# Designing a minibinder against a DUF6933 protein

The binder covers a patch of helices and neighboring loops on a DUF6933 domain-containing protein from Actinomycetes, a surface that mixes hydrophobic, polar and charged side chains. The 88-residue minibinder meets it mainly with helices 2 and 4. Every structure and effect described here comes from a structure prediction model, with no binding measured.

Target sequence: MLIVRATKKLLRLAGPSTTRDDDRGTTLLGPWYATVLFWRPRAALLVNETTLLPVLLPLAPAATLTSRIAEQISTALTVYQAPVSFVDQERQHMQTAQLGGTANRSVVGVMTEFTRLAEIHHHDDSTVDLVELSAWLAATPCSPLYSRNVSPDRELIARLEAITT

Starting binder: SEEAEKKLREVDEILREYREKVRRGEKPNTEEAIRRLQEIVYWLLKENRKDKEKLRRVIEALRSTVEETGEESLEFFLEFLERLLERL

A model of the two together, with the target as the first chain:
């Protein structure tokens, strides 16, 4: 089960919270935090609670957002060369999803940092490649990882290597 | 702008304090220094996202401090600011 921990802005568009603040679901990477970016066209920003990995995708249509979140997470894992077995396991966990409110203030802070960075690039560029921008953001240091001198993409890669010993 | 020049002076003060602690053999708070610098950088870009000159001045001041102190976390942050400048 995928837990999507959405900001109030996203919950108003995607539907009500149906899970507890302490529910982590069953995905191997844990919950994903989500918010709306009010660009044209509107985008959703995801941040993984475990790795802080950012993933951007189109917001519309909201009715398919949850299934498209699962698909985009799977695509991102493939881009970072996650083993096929790991991606298949995460796809199985993400066949069901529930929305919750945000609970971890540190992850919300990272979402705010990534939102500010993403908005700088959108404002400077009339066309934005969300896949390319996601990869660029993933290579950006963020507060919880500064003491370890890693970015979210390096954190994901390290965790995937540890799993595939 | 006048406010942007105040922010750049604040960058210089943050980095000067950092270097002085290292020179005295004290352990500076690298995470706090990075957070303060990051807030200034994001403020500068929000005010004028096309003004690369001010970001270059931050990068040069930070590079001098990395070279003097050898702090790995500051070097990582410097590399990020260089990537940010390239993308603008």
């Amino acid at each position: 089960m995928l837990i999507v921990r959405a900001t109030k802005k996203l919950l108003r568009l995607a539907g009500p919270s149906t899970t507890r603040d302490d529910d982590r679901g069953t995905t191997l990477l844990g919950p994903w935090y989500a918010t709306v970016l009010f660009w044209r066209p509107r985008a959703a920003l995801l941040v993984n609670e475990t790795t802080l990995l950012p993933v951007l995708l189109p917001l519309a249509p909201a009715a398919t957002l949850t299934s498209r979140i699962a698909e985009q997470i799977s695509t991102a894992l493939t881009v970072y060369q996650a083993p096929v077995s790991f991606v298949d396991q995460e796809r199985q966990h993400m066949q069901t999803a529930q929305l919750g409110g945000t609970a971890n203030r540190s992850v919300v802070g990272v979402m705010t940092e990534f939102t500010r960075l993403a908005e700088i690039h959108h404002h400077d560029d009339s066309t934005v490649d969300l896949v390319e921008l996601s990869a660029w953001l993933a290579a950006t240091p963020c507060s919880p990882l500064y003491s370890r001198n890693v970015s979210p993409d390096r954190e994901l890669i390290a965790r995937l290597e540890a799993i595939t010993t | 702008s006048e406010e942007a020049e105040k922010k750049l002076r604040e960058v210089d003060e943050i980095l000067r304090e950092y270097r002085e602690k290292v020179r005295r053999g004290e352990k500076p708070n690298t995470e706090e220094a990075i957070r303060r610098l990051q807030e200034i950088v994001y403020w500068l870009l929000k005010e004028n996202r096309k003004d690369k000159e001010k970001l270059r001045r931050v990068i040069e001041a930070l590079r001098s401090t990395v070279e003097e102190t050898g702090e790995e976390s500051l070097e990582f942050f410097l590399e990020f600011l260089e990537r940010l400048l390239e993308r603008l």

Each round edits the baseline, the best design so far, and is compared with it.

## Charged and aromatic contacts

What happens when round 1 changes binder glutamate 39 to arginine and arginine 87 to aspartate? Glu39 forms a salt bridge with target Arg116. Arg87 bridges to target Glu132, hydrogen-bonds to His121 and packs against His121 and Trp136. Predicted affinity falls, and the model cannot place the binder reliably. Both reversals may bring like charges together, but their effects cannot be separated.

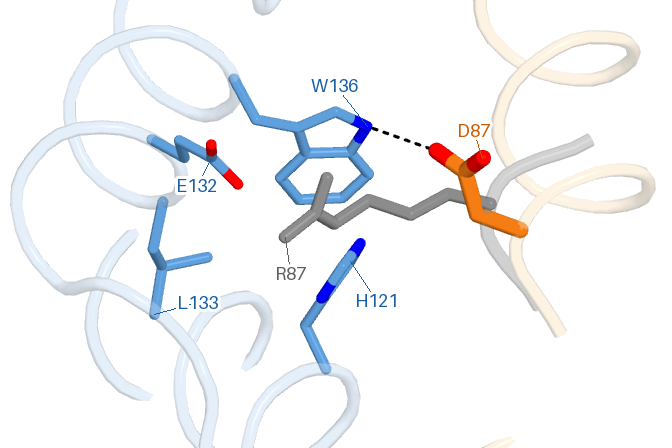
Arginine 87 to aspartate, with the old side chain gray, the new one orange, and target His121, Glu132, Leu133 and Trp136 blue. Each close-up shows one of several predicted models, with close polar atoms joined by dashes; the discussion ignores those that don't recur across predictions.

How does round 2 fare with tyrosine 42 to glycine and serine 73 to aspartate? Binder Tyr42 rests on target Arg116 and Leu117, while Ser73 hydrogen-bonds to target Asn149. The variant is far inferior by the score, and its placement is uncertain. Glycine removes packing and tends to destabilize helices, though Asp73 could share the blame.

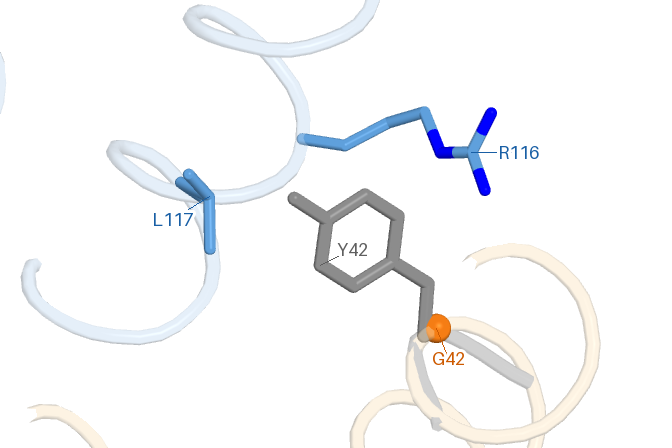
Tyrosine 42 to glycine near target Arg116 and Leu117, with the variant overlaid on the earlier design's pose.

What does lysine 50 to glutamine do in round 3? This binder loop residue only grazes target Asp124. Predicted affinity is essentially unchanged. Gln50 makes no lasting contact, and binder Arg49 loses its salt bridge to Asp124, suggesting that this edge contributes little.

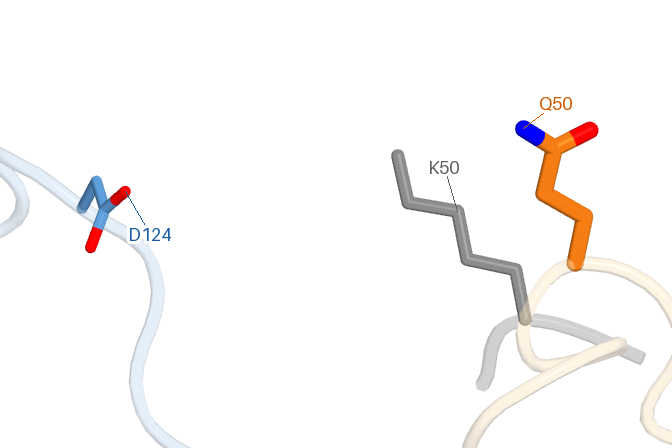
Lysine 50 to glutamine beside target Asp124.

What follows from glutamate 31 to lysine in round 4? Binder Glu31, early in helix 2, hydrogen-bonds to the backbone of target Ser147. The variant is level by the score. Lys31 just brushes target Ser143, and binder Arg49 loses its hydrogen bond to target His123. Neither hydrogen bond appears essential.

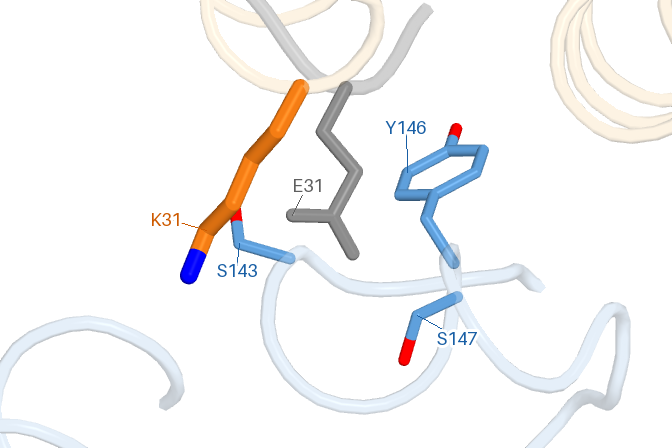
Glutamate 31 to lysine near target Ser143, Tyr146 and Ser147.

How does the design respond to leucine 84 to arginine in round 5? Binder Leu84, in helix 4, packs against target Trp136. Predicted affinity falls sharply, and no dependable binding arrangement emerges. A long, charged side chain probably fits poorly on this hydrophobic spot. The starting design remains the baseline.

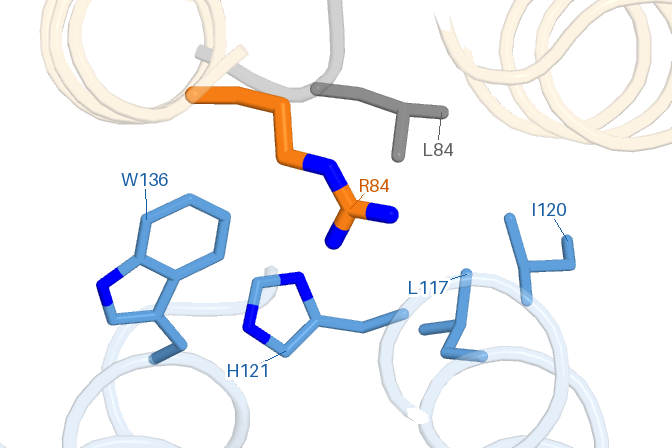
Leucine 84 to arginine among target Leu117, Ile120, His121 and Trp136.

## Packing along helices 2 and 4

What comes of isoleucine 34 to methionine and tyrosine 42 to methionine in round 6? Binder Ile34 lies against target Tyr146, and Tyr42 against Arg116 and Leu117. The pair is superior by the score and becomes the baseline. Met34 keeps the Tyr146 contact, while Met42 retains both partners and adds target Ile120. Flexible methionines may mold better to this surface, although neither edit can be credited alone.

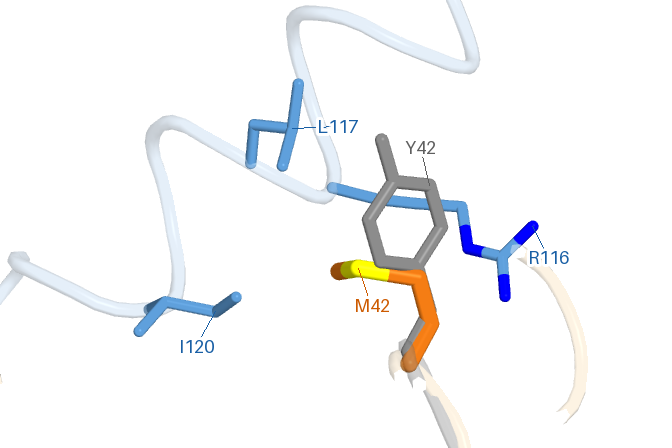
Tyrosine 42 to methionine against target Arg116, Leu117 and Ile120.

Where do methionine 34 to isoleucine and phenylalanine 76 to lysine take round 7? Binder Met34 touches target Tyr146, and Phe76 nestles among Pro141, Asn149, Val150, Ser151 and Arg154. Predicted affinity falls steeply, leaving the binder's position unresolved. Since the starting design accommodates Ile34, Lys76 is the likelier cause: it replaces a packed ring with a positive charge near target Arg154.

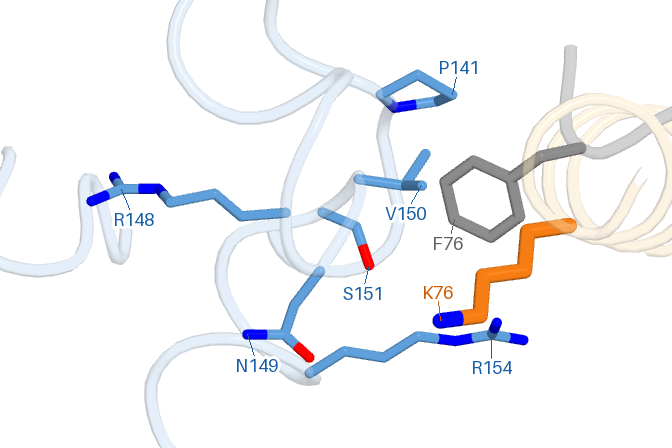
Phenylalanine 76 to lysine near target Pro141, Val150, Ser151 and Arg154.

What is the effect of methionine 42 to leucine and arginine 83 to aspartate in round 8? Binder Met42 spans target Arg116, Leu117 and Ile120. Arg83 packs on target Ala139 and hydrogen-bonds to its backbone. By the score, the variant is inferior. Leu42 misses Ile120, Asp83 merely skims Trp136, and binder Phe76 slips off target Pro141 and Ser151. Lost reach at either edited position may outweigh the new contacts from binder Glu31 to target Ser147 and from Gln38 to Pro141.

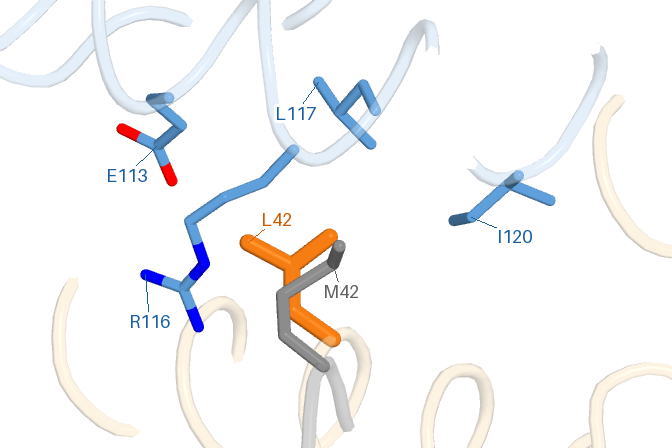
Methionine 42 to leucine beside target Glu113, Arg116, Leu117 and Ile120.

How does glutamate 39 to aspartate play out in round 9? Binder Glu39 pairs with target Arg116. Predicted affinity holds about steady, and the edit is not kept. The shorter acid still forms the salt bridge, so either length seems to serve.

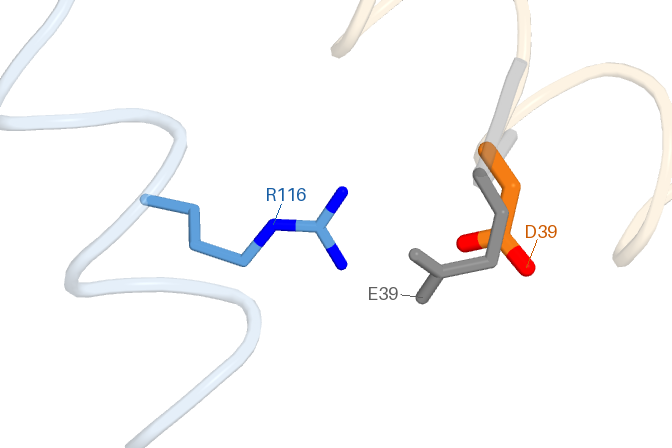
Glutamate 39 to aspartate opposite target Arg116.

## Helix 2 and its surroundings

What does round 10 yield with glutamate 31 to proline? In this baseline, binder Glu31 leans on target Tyr146. Predicted affinity rises greatly, and the variant becomes the baseline. Pro31 packs against both Tyr146 and Ser147. Binder Arg35 gains contact with target Tyr146, Met42 with Glu113, and Leu88 with Ile120, while Gln38 gives up its hydrogen bond to Tyr146. Proline suits the first turn of a helix, and its compact ring may seat the binder better than flexible glutamate or lysine does.

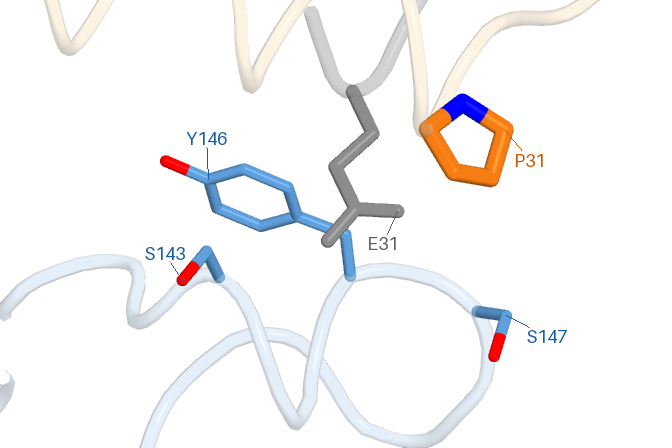
Glutamate 31 to proline near target Ser143, Tyr146 and Ser147.

What happens with tryptophan 43 to glutamate and glutamate 71 to serine in round 11? Neither binder residue, in helix 2 and a loop respectively, touches the target consistently. The result is inferior by the score. The replacements also stay clear of the target, but binder Met42 loses target Glu113. The effect may be indirect, and the contacts do not reveal which edit matters.

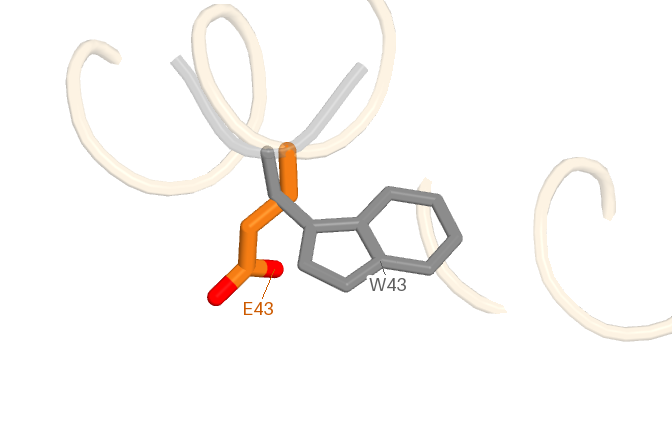
Tryptophan 43 to glutamate, with no target residue near enough to draw.

How does glutamate 72 to alanine fare in round 12? Binder Glu72, in helix 4, has no persistent target partner. Predicted affinity falls. Ala72 lightly touches target Asn149, and other contacts shift. Binder Gln38 hydrogen-bonds to target Tyr146, Glu39 bridges to Arg116, and Met42 trades Glu113 for Ile120. Meanwhile, binder Arg35 leaves Tyr146 and Phe77 leaves target Pro141. The lost packing may matter more than the added polar bonds.

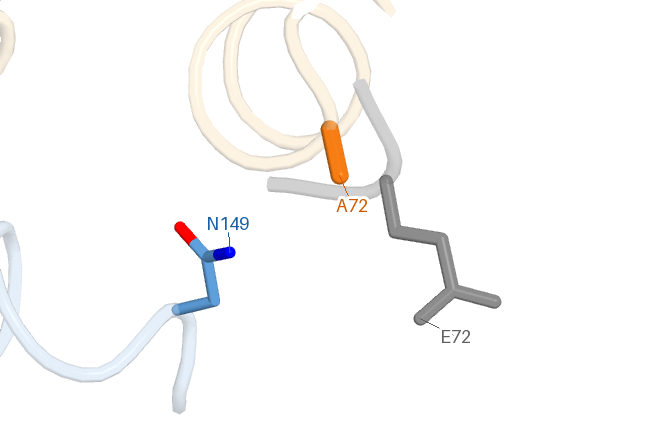
Glutamate 72 to alanine beside target Asn149.

What does arginine 35 to tyrosine bring in round 13? Binder Arg35 lies against target Tyr146. This design is far inferior by the score. Tyr35 keeps that contact and adds target Ser143, so the contacts alone do not explain the drop. The rigid ring may fit less comfortably than arginine's flexible chain.

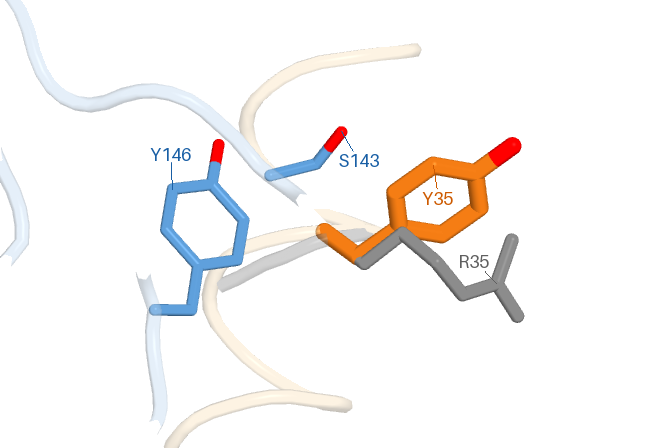
Arginine 35 to tyrosine near target Ser143 and Tyr146.

What results from proline 31 to glutamate and methionine 42 to leucine in round 14? Binder Pro31 contacts target Tyr146 and Ser147, and Met42 covers Glu113, Arg116 and Leu117. Predicted affinity falls a long way. Glu31 loses Ser147 and Leu42 loses Glu113. Binder Gln38, Glu39 and Ser73 regain their original polar bonds, but Arg35, Phe77 and Phe80 lose packing on target Tyr146, Pro141 and Trp136, respectively. Given round 10, removing proline probably explains much of the fall, though leucine may contribute.

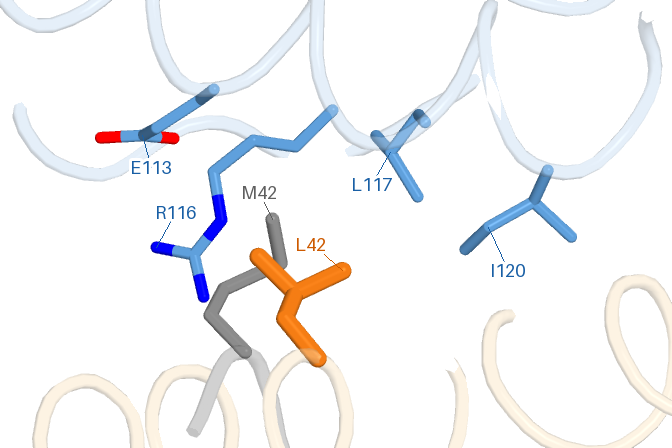
Methionine 42 to leucine against target Glu113, Arg116, Leu117 and Ile120.

How does leucine 45 to valine compare in round 15? Binder Leu45, in helix 2, rests on target Ile120. The score marks the variant as inferior. Val45 still reaches Ile120, but binder Met42 loses target Glu113 and Leu88 loses Ile120. Valine is shorter and less suited to helices, which may loosen the surrounding fit.

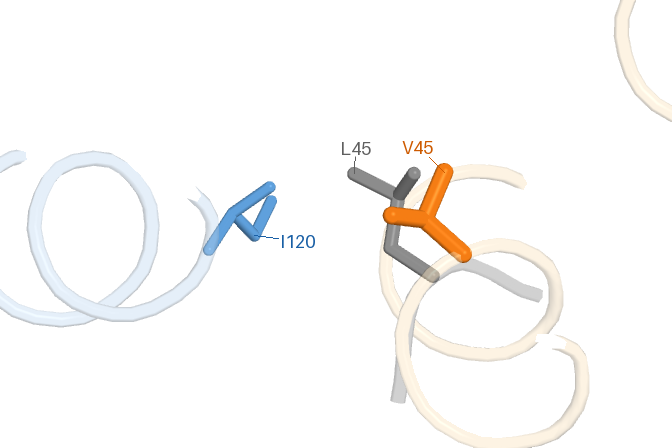
Leucine 45 to valine beside target Ile120, with the old binder overlaid on the new pose.

## The whole interface

The best design comes from round 10 and carries glutamate 31 to proline, isoleucine 34 to methionine and tyrosine 42 to methionine. It is far superior to the start by the score, and its interface is predicted with confidence.

Final binder: SEEAEKKLREVDEILREYREKVRRGEKPNTPEAMRRLQEIVMWLLKENRKDKEKLRRVIEALRSTVEETGEESLEFFLEFLERLLERL

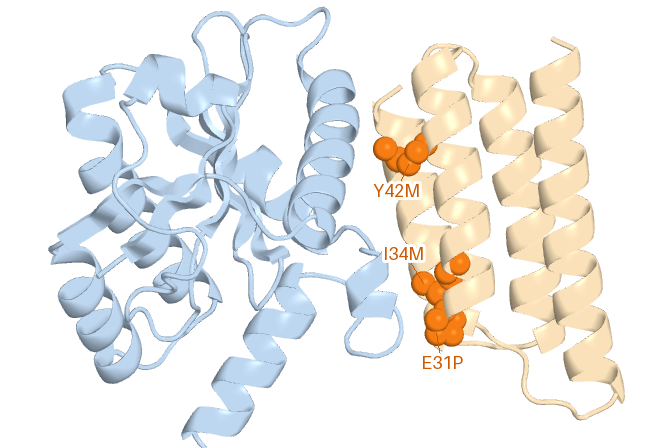
The final complex, with the target pale blue, the binder pale orange and the side chains that differ from the start as orange spheres.

On helix 2, the predictions favor compact Pro31 with flexible Met34 and Arg35 around target Tyr146, Met42 across Glu113, Arg116 and Leu117, and Leu45 against Ile120. The two methionines are supported as a pair.

On helix 4, they favor keeping aromatic Phe76, Phe77 and Phe80 around target Pro141, and hydrophobic Leu84. Long, positive Arg83 reaches the backbone of target Ala139, and Arg87 engages His121, Glu132 and Trp136. Of these positions, only 84 is tested alone, and 77 and 80 are never edited.

The predictions argue against arginine at binder position 84, tyrosine at 35, valine at 45 and alanine at 72. Paired edits also cast doubt on glycine or leucine at 42, lysine at 76 and aspartate at 83 or 87. Overall, the modelled target favors close packing at both ends of the patch over extra polar bonds to Tyr146 or Arg116.